Designing a minibinder against a cytochrome c domain-containing protein

How can a small protein grip a surface that is both greasy and charged? This site on a cytochrome c domain-containing protein from Magnetovibrio mixes aromatic rings with lysines, arginines and glutamate. Covering the rings is generally favorable, but any charge shielded from water needs a new partner.

The target sequence is: MDSQGLHPDAPRHKSPIKWMALVALSLVSLTTYAMWDQEKISIKASVTIPPLSASAQRGRAIFATACQECHGVDGAGGSRKGQPLIHPMYRDNQFPDFVFKKSIRDGKREKNWRFGPMPAIDTLTEQQIDEVTEFVRAVQNASGID

The starting binder, a helical protein of 77 residues, is: DEAREIYRRRYGFGDPRDVDEWLATIPRDIDSLSDEEVRQYADYIARMLAANPELLRAVRRAGLSRRLERLRRRAAR

Computed backbone of the complex, before any changes:
Amino acid sequence: MDSQGLHPDAPRHKSPIKWMALVALSLVSLTTYAMWDQEKISIKASVTIPPLSASAQRGRAIFATACQECHGVDGAGGSRKGQPLIHPMYRDNQFPDFVFKKSIRDGKREKNWRFGPMPAIDTLTEQQIDEVTEFVRAVQNASGID
Amino acid sequence: DEAREIYRRRYGFGDPRDVDEWLATIPRDIDSLSDEEVRQYADYIARMLAANPELLRAVRRAGLSRRLERLRRRAAR
């Protein structure tokens, strides 16, 4: 006669406390994700486009194809994939051109907690990187970012 | 507080998340850099730390002090 293995001790899966905890954890997780995701698109800069040199005009066209999807129109942000570039933290005395160009050339493998890593943009020549940089700096300066 | 907001907009390090973004600029693979790049980075980081003392604490908390010292030593040769 085998009576012991047929039904284990009454499991506590009937306890409503365990189910309430799972639901609460799920709701907290969903609301945390939603708030974090919404914060990304709320990070948007006010942008002023100055008269552009011929080089910077080419830079703007390159920006639209290579950068805009992640960094927003003219670097203004509002994307879930990248931060605004027209932002005080990227002014040239805090984020000099060589660092900026290095980021484009090689990407940034470090995860930004808001936006994740930036891939290298290896389809651009050094001249095109210079032109994009000139464009972004012109917009930063015109938008009140030294 | 309007004054604090103007300062944060102008300098960028009032938000801890901007500090994390700056930390990512410290080069991970110093050996791949040219001597000129190493000097540019060492000078840049020194200026930032001098102007923004809170960044040094962030470097220490992130465990980047050894990497920064290697960069400084390489730049000095």

All structures and outcomes here come from computation, and no affinity has been measured. Each mutant is built from the running best and compared with it.

What happens with lysine in place of the binder's Glu21 and asparagine in place of its Gln40? Glu21, on helix 2, forms a salt bridge with the target's Lys108, hydrogen-bonds to Gln83, Tyr90 and Asn112, and rests against Met89 and Tyr90. Gln40, on helix 3, lies against the target's Phe98. Computed binding falls sharply, and no reliable bound structure emerges. A positive charge facing Lys108 is a plausible cause, though the two mutations cannot be separated.

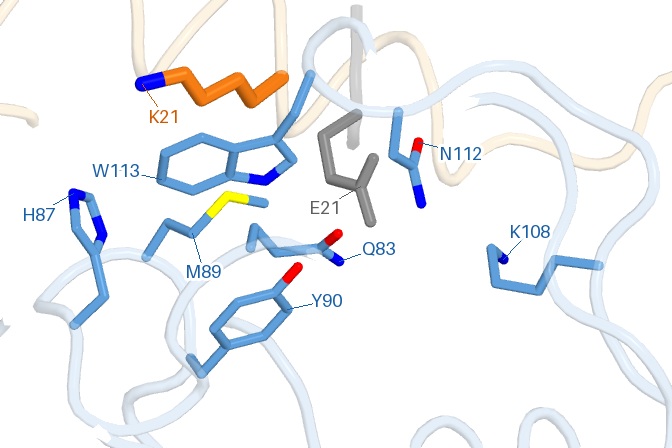
Lysine in place of Glu21, with the old side chain gray, the new one orange and target residues, including Tyr90 and Lys108, blue. Throughout, dashed lines are the polar contacts of just the one model drawn; the description keeps to bonds found in a majority of the models.

How does tyrosine in place of the binder's Phe13 fare? This loop residue only grazes the target's Gln94. Computed binding drops steeply, leaving the binder's placement uncertain. So faint a contact does not explain why an added hydroxyl matters this much.

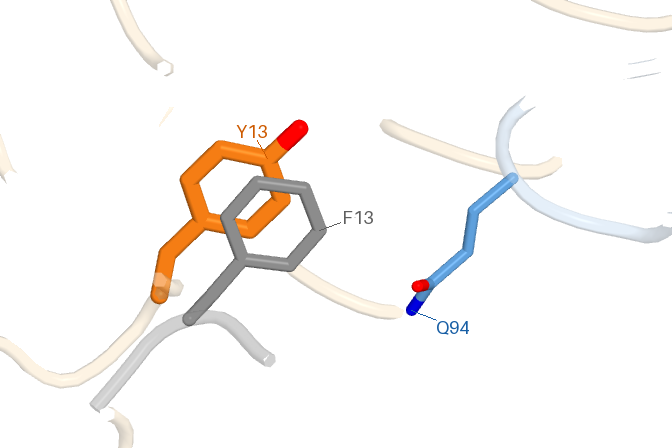
Tyrosine in place of Phe13, with the target's Gln94.

What about alanine in place of Glu21 and threonine in place of Gln40? These are again the binder's partners for the target's Lys108 and Phe98, respectively. Computed binding goes far down, with no dependable docking. Alanine brings no repelling charge, so simply losing glutamate's polar contacts may be costly, although threonine could also contribute.

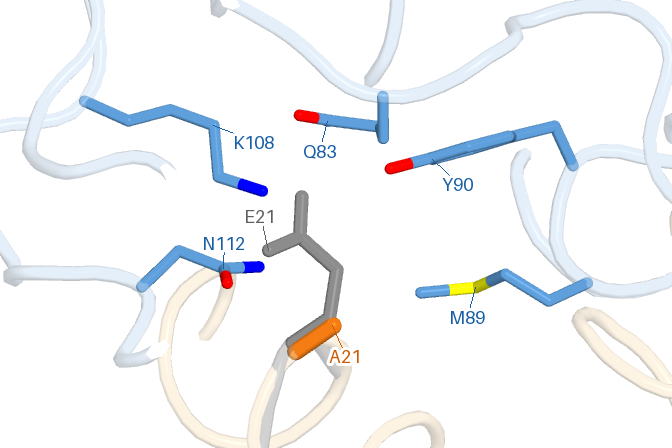
Alanine in place of Glu21, laid onto the earlier pose near the target's Tyr90, Lys108 and Asn112.

What follows from leucine in place of Asp15 and phenylalanine in place of Tyr41? The binder's Asp15, in a loop, pairs with the target's Arg114, while Tyr41 on helix 3 touches the target's Phe98. There is a large fall in computed binding, and the complex cannot be modelled with confidence. A charge and a hydroxyl have both gone, and either loss could be responsible.

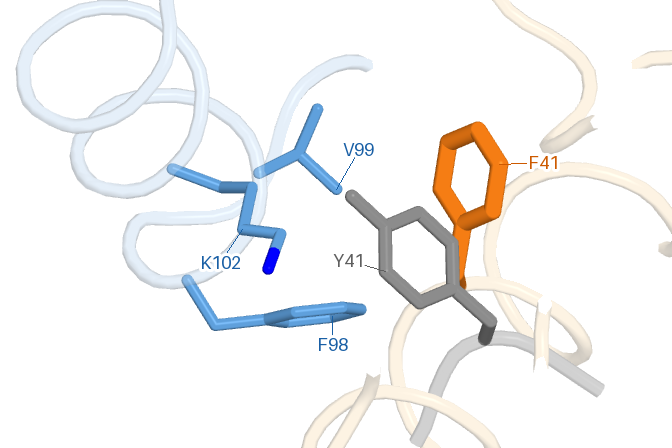
Phenylalanine in place of Tyr41, laid onto the earlier pose by the target's Phe98, Val99 and Lys102.

And methionine in place of Asp15, with valine in place of Arg28? Asp15 pairs with the target's Arg114, and the binder's loop residue Arg28 pairs with Glu110 while sitting near the like-charged Arg109. Computed binding goes down, and the bound arrangement is unclear. Any relief from repulsion may be outweighed by giving up both salt bridges.

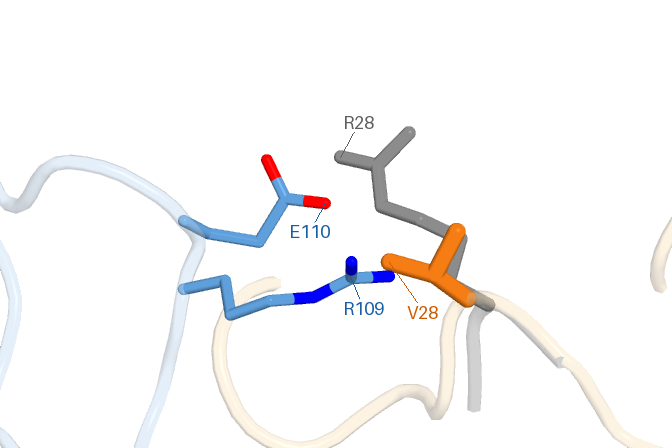
Valine in place of Arg28, laid onto the earlier pose by the target's Arg109 and Glu110.

What does serine in place of Thr25 do? This threonine on the binder's helix 2 sits against the target's Phe95 and Val99. Computed binding goes up, and the mutant becomes the running best. Ser25 keeps Phe95 but loses Val99, and the salt bridge from Asp15 to Arg114 also disappears. These losses do not explain the gain, though shedding a methyl group might let the helix settle more comfortably.

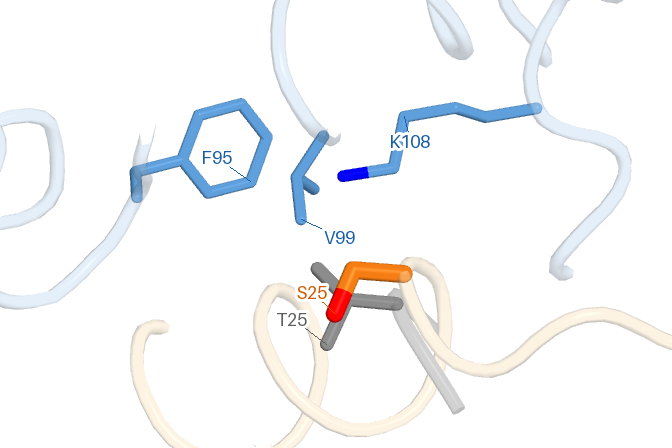
Serine in place of Thr25, with the target's Phe95, Val99 and Lys108.

With Ser25 carried forward, how do glutamine in place of Arg4 and leucine in place of Glu21 compare? The binder's Arg4, on helix 1, has no lasting target contact, while Glu21 engages the target's Met89, Tyr90 and Lys108. Computed binding declines. The binder shifts, Leu21 meets Gln83, Met89 and Trp113, and Ser25 gains a hydrogen bond to Lys108. Gln4 makes no steady contact either, so suspicion falls on the missing carboxylate at position 21.

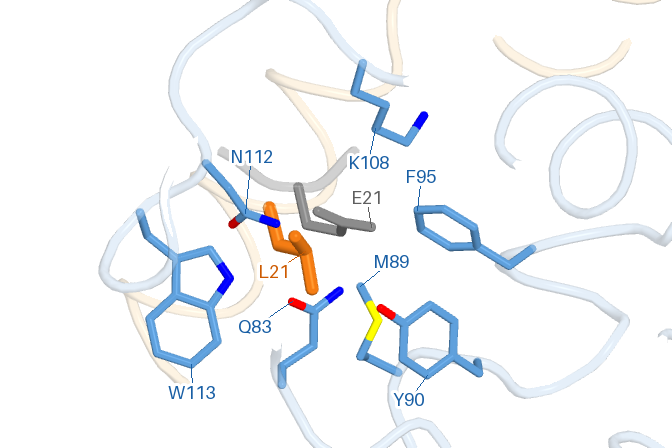
Leucine in place of Glu21, among the target's Gln83, Met89, Lys108 and Trp113.

What comes of aspartate in place of Glu21 and tryptophan in place of Tyr41? Glu21 reaches the target's Met89, Tyr90 and Lys108, and Tyr41 now touches both Phe98 and Lys102. Down goes computed binding. Asp21 holds only a hydrogen bond to the target's Asn112, suggesting that it has the charge but lacks the reach. Trp41 adds contact with Val99, but the binder's Glu37 loses its salt bridge to Lys102, so either mutation may carry a cost.

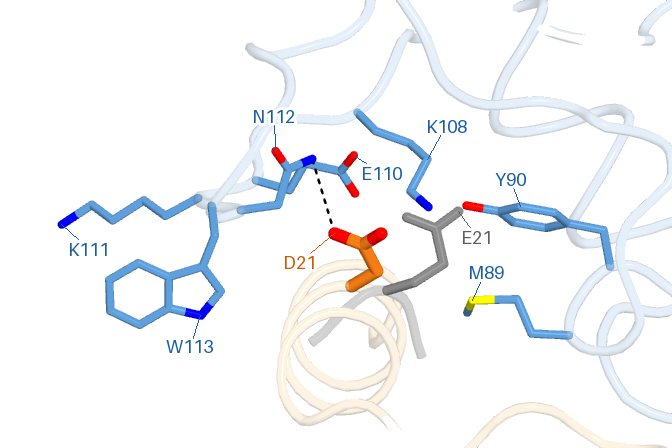
Aspartate in place of Glu21, near the target's Tyr90, Lys108 and Asn112.

How about alanine in place of Arg4 and asparagine in place of Tyr44? Arg4 has no regular partner on the target. The binder's Tyr44, on helix 3, hydrogen-bonds to the backbone of the target's Gln94 and covers Pro96, Phe98 and Val99. Computed binding goes down a long way. Ala4 stays out of contact, Asn44 turns to the target's Asn93, and Glu37 trades its Lys102 salt bridge for contact with Phe98. A small polar side chain probably cannot cover the greasy patch as a ring does.

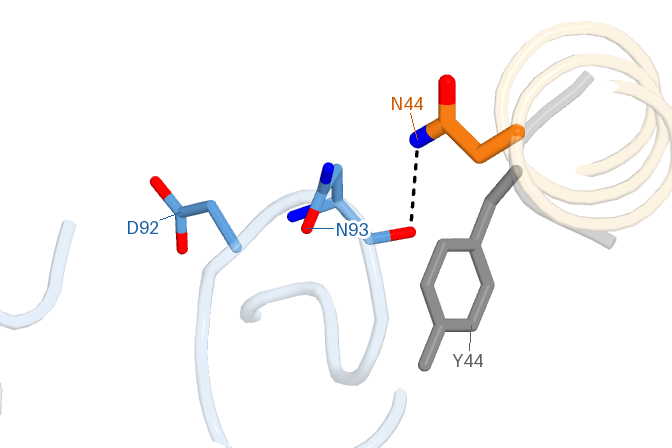
Asparagine in place of Tyr44, with the old binder laid onto the new pose by the target's Asp92 and Asn93.

What is the effect of glutamine in place of Asp18 and tryptophan in place of Tyr44? Asp18, on the binder's helix 2, touches the target's Met89, and Tyr44 spans Gln94, Pro96, Phe98 and Val99. Computed binding rises, so both mutations enter the running best. Gln18 and Trp44 keep their predecessors' contacts, including the bond to the Gln94 backbone, and Ser25 gains a hydrogen bond to Lys108. A broader ring may cover the patch better, or a neutral amide may suit Met89 better than an acid does.

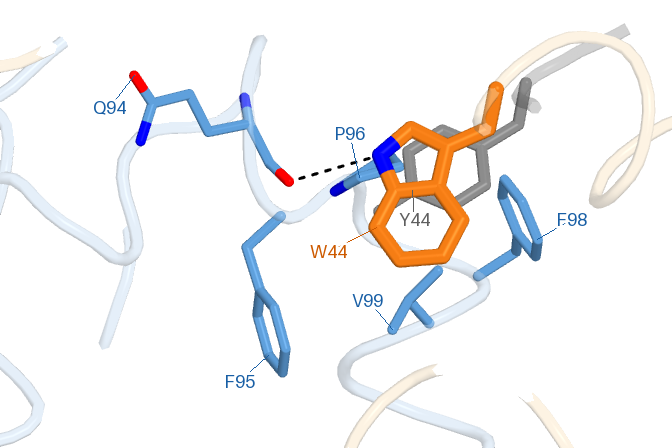
Tryptophan in place of Tyr44, with the target's Gln94, Pro96, Phe98 and Val99.

Where do tyrosine in place of Glu21 and lysine in place of Ile26 lead? Glu21 makes polar contacts with the target's Tyr90, Lys108 and Asn112, while the binder's loop residue Ile26 brushes Glu110. Computed binding plunges, and no convincing complex is found. Tyrosine is bulky and cannot balance the charge on Lys108, which may explain this, though the new lysine could share the blame.

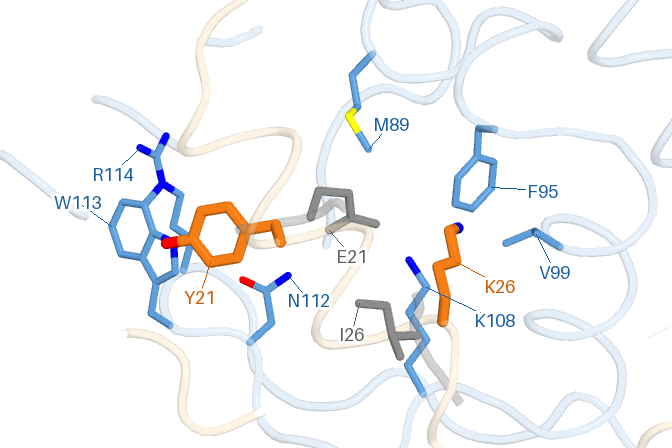
Tyrosine in place of Glu21 and lysine in place of Ile26, laid onto the earlier pose near the target's Met89, Phe95 and Lys108.

What happens with aspartate in place of Arg17 and arginine in place of Asn52? Arg17, on the binder's helix 2, pairs with the target's Glu39 and lies against Trp113 and the like-charged Arg114. The loop residue Asn52 has no steady contact. Computed binding goes up, making this the running best. Asp17 just skims Arg114, and Arg52 finds no regular partner. The binder shifts, bringing Tyr41 against Lys102 and taking Phe13 and Met48 off Gln94. Relief of repulsion between the arginines is a reasonable guess, but neither mutation is tested alone.

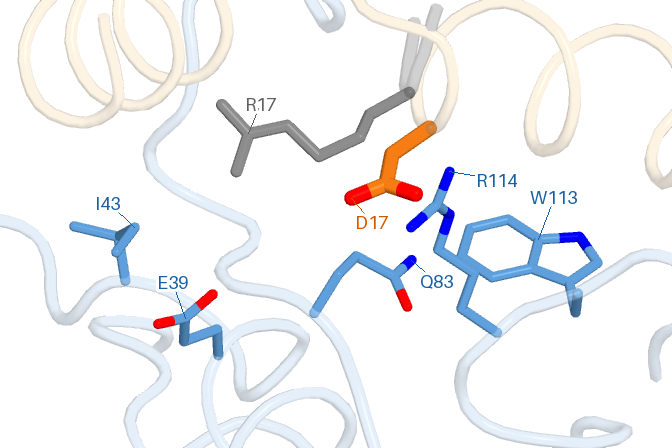
Aspartate in place of Arg17, with the target's Glu39, Trp113 and Arg114.

What does tryptophan in place of Arg10 bring? On the binder's helix 1, Arg10 lightly touches the target's Ile43, Lys44 and Ser46. Computed binding holds about level, and the mutation is not kept. Trp10 makes no lasting contact, although the binder's Met48 returns to Gln94. A large ring seems to offer little at this fringe.

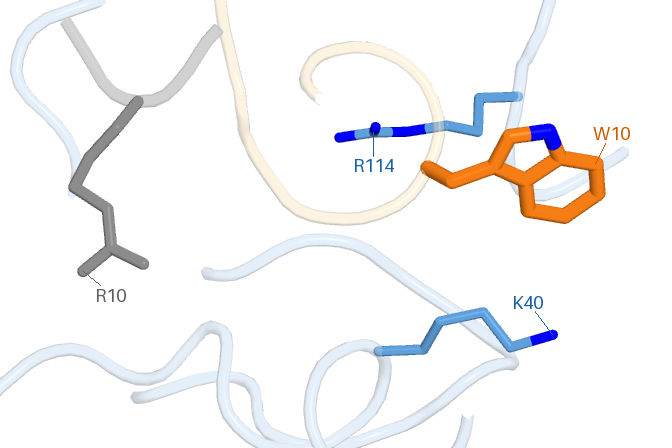
Tryptophan in place of Arg10, with the old binder laid onto the new pose near the target's Lys40 and Arg114.

What if arginine goes in place of Asp17 and tyrosine in place of Trp44, restoring two starting residues? Asp17 skims the target's Arg114, and Trp44 covers Pro96, Phe98 and Val99 while bonding to Gln94. Computed binding falls heavily. Arg17 only brushes Met89, Trp113 and Arg114, whereas Tyr44 keeps tryptophan's contacts. The binder moves, separating Ser25 from Lys108 and Tyr41 from Lys102. This suggests that Asp17, Trp44 or both matter, without showing which.

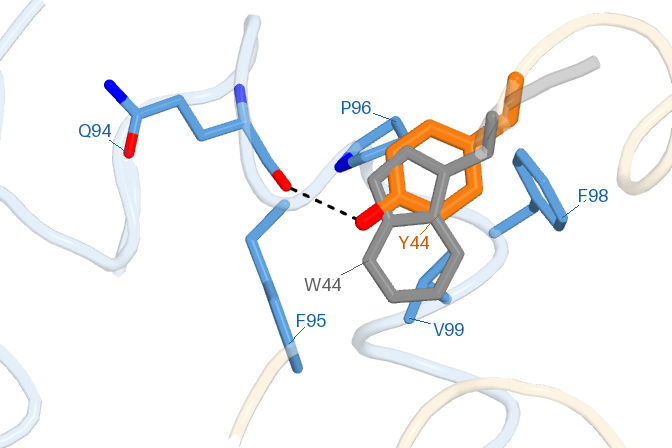
Tyrosine in place of Trp44, with the target's Gln94, Pro96, Phe98 and Val99.

How do lysine in place of Glu2 and glutamine in place of Arg47 fare? These binder residues, on helices 1 and 3, have no consistent target contacts. Computed binding is essentially unchanged, and the running best stands. Neither replacement finds a steady partner, which probably accounts for the result. Elsewhere, Phe13 meets the target's Phe115 and Met48 meets Gln94, while Tyr41 leaves Lys102.

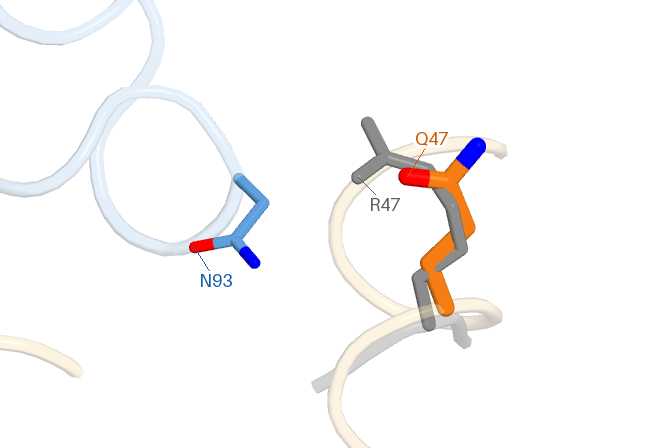
Glutamine in place of Arg47, with the target's Asn93.

What does leucine in place of Glu21 do on its own? The binder's glutamate now nestles against the target's Met89, Tyr90, Phe95 and Trp113, with a hydrogen bond to Tyr90 and a salt bridge to Lys108. Computed binding goes down. Leu21 touches all of these residues but makes neither polar bond, and new contacts from Phe13 to Phe115 and Asp20 to Trp113 do not compensate. This isolated mutation is the clearest sign that the pocket needs a carboxylate as well as a close fit.

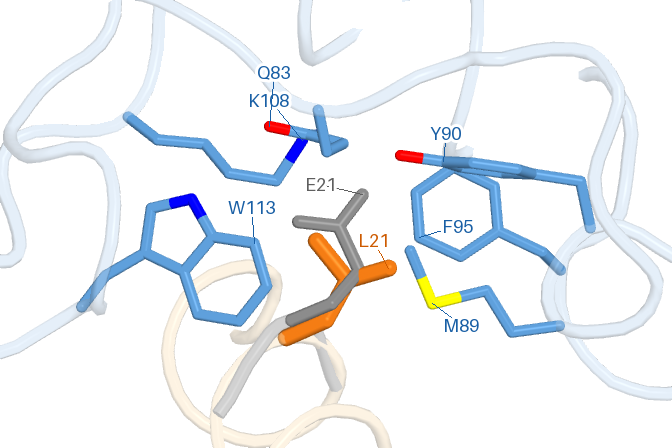
Leucine in place of Glu21, among the target's Met89, Tyr90, Phe95, Lys108 and Trp113.

And leucine in place of Gln40, the binder residue lying against the target's Phe98? Computed binding stays much the same, so glutamine remains. Leu40 also touches Phe98, while Glu21 loses contact with Phe95. Side chains of roughly this size appear able to do the job whether polar or greasy.

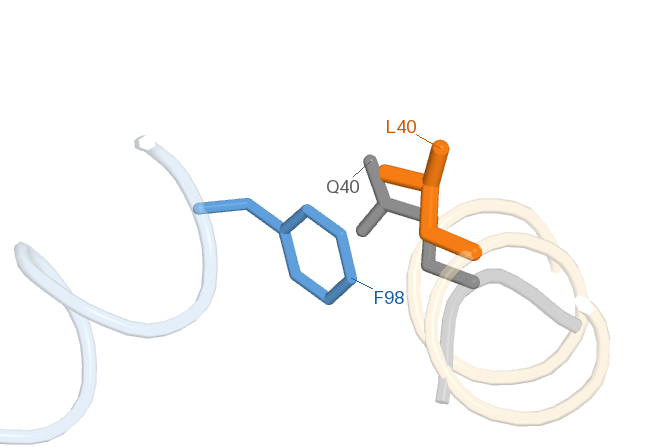
Leucine in place of Gln40, with the target's Phe98.

The best design overall carries Asp17, Gln18, Ser25, Trp44 and Arg52. Its computed binding is far above that of the starting binder, and its interface is predicted with confidence.

Its sequence is: DEAREIYRRRYGFGDPDQVDEWLASIPRDIDSLSDEEVRQYADWIARMLAARPELLRAVRRAGLSRRLERLRRRAAR

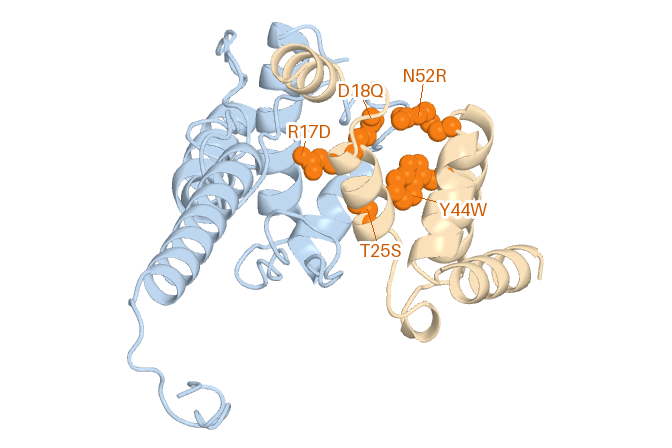
The final complex, with the target pale blue, the binder pale orange and side chains that differ from the start as orange spheres.

What, then, does this target want from a binder? On helix 2, the predictions favor glutamate at position 21, long enough to reach the target's Lys108 and Tyr90 from among Met89, Phe95 and Trp113. They favor a small serine at 25, which touches Phe95 and also bonds to Lys108. Gln18 lies against Met89 and hydrogen-bonds to Gln94, and aspartate at 17 seems preferable to arginine near Arg114, though neither choice is tested alone.

On helix 3, the predictions favor a large aromatic at 44, probably tryptophan, that covers Pro96, Phe98 and Val99 and bonds to the Gln94 backbone. Tyr41 and either glutamine or leucine at 40 flank Phe98, while Glu37 pairs with Lys102. They argue against shortening Glu21 or removing or reversing its charge, against a small polar residue at 44, and against tyrosine at 13. Extra greasy contact is not expected to repay the loss of the polar bonds at position 21.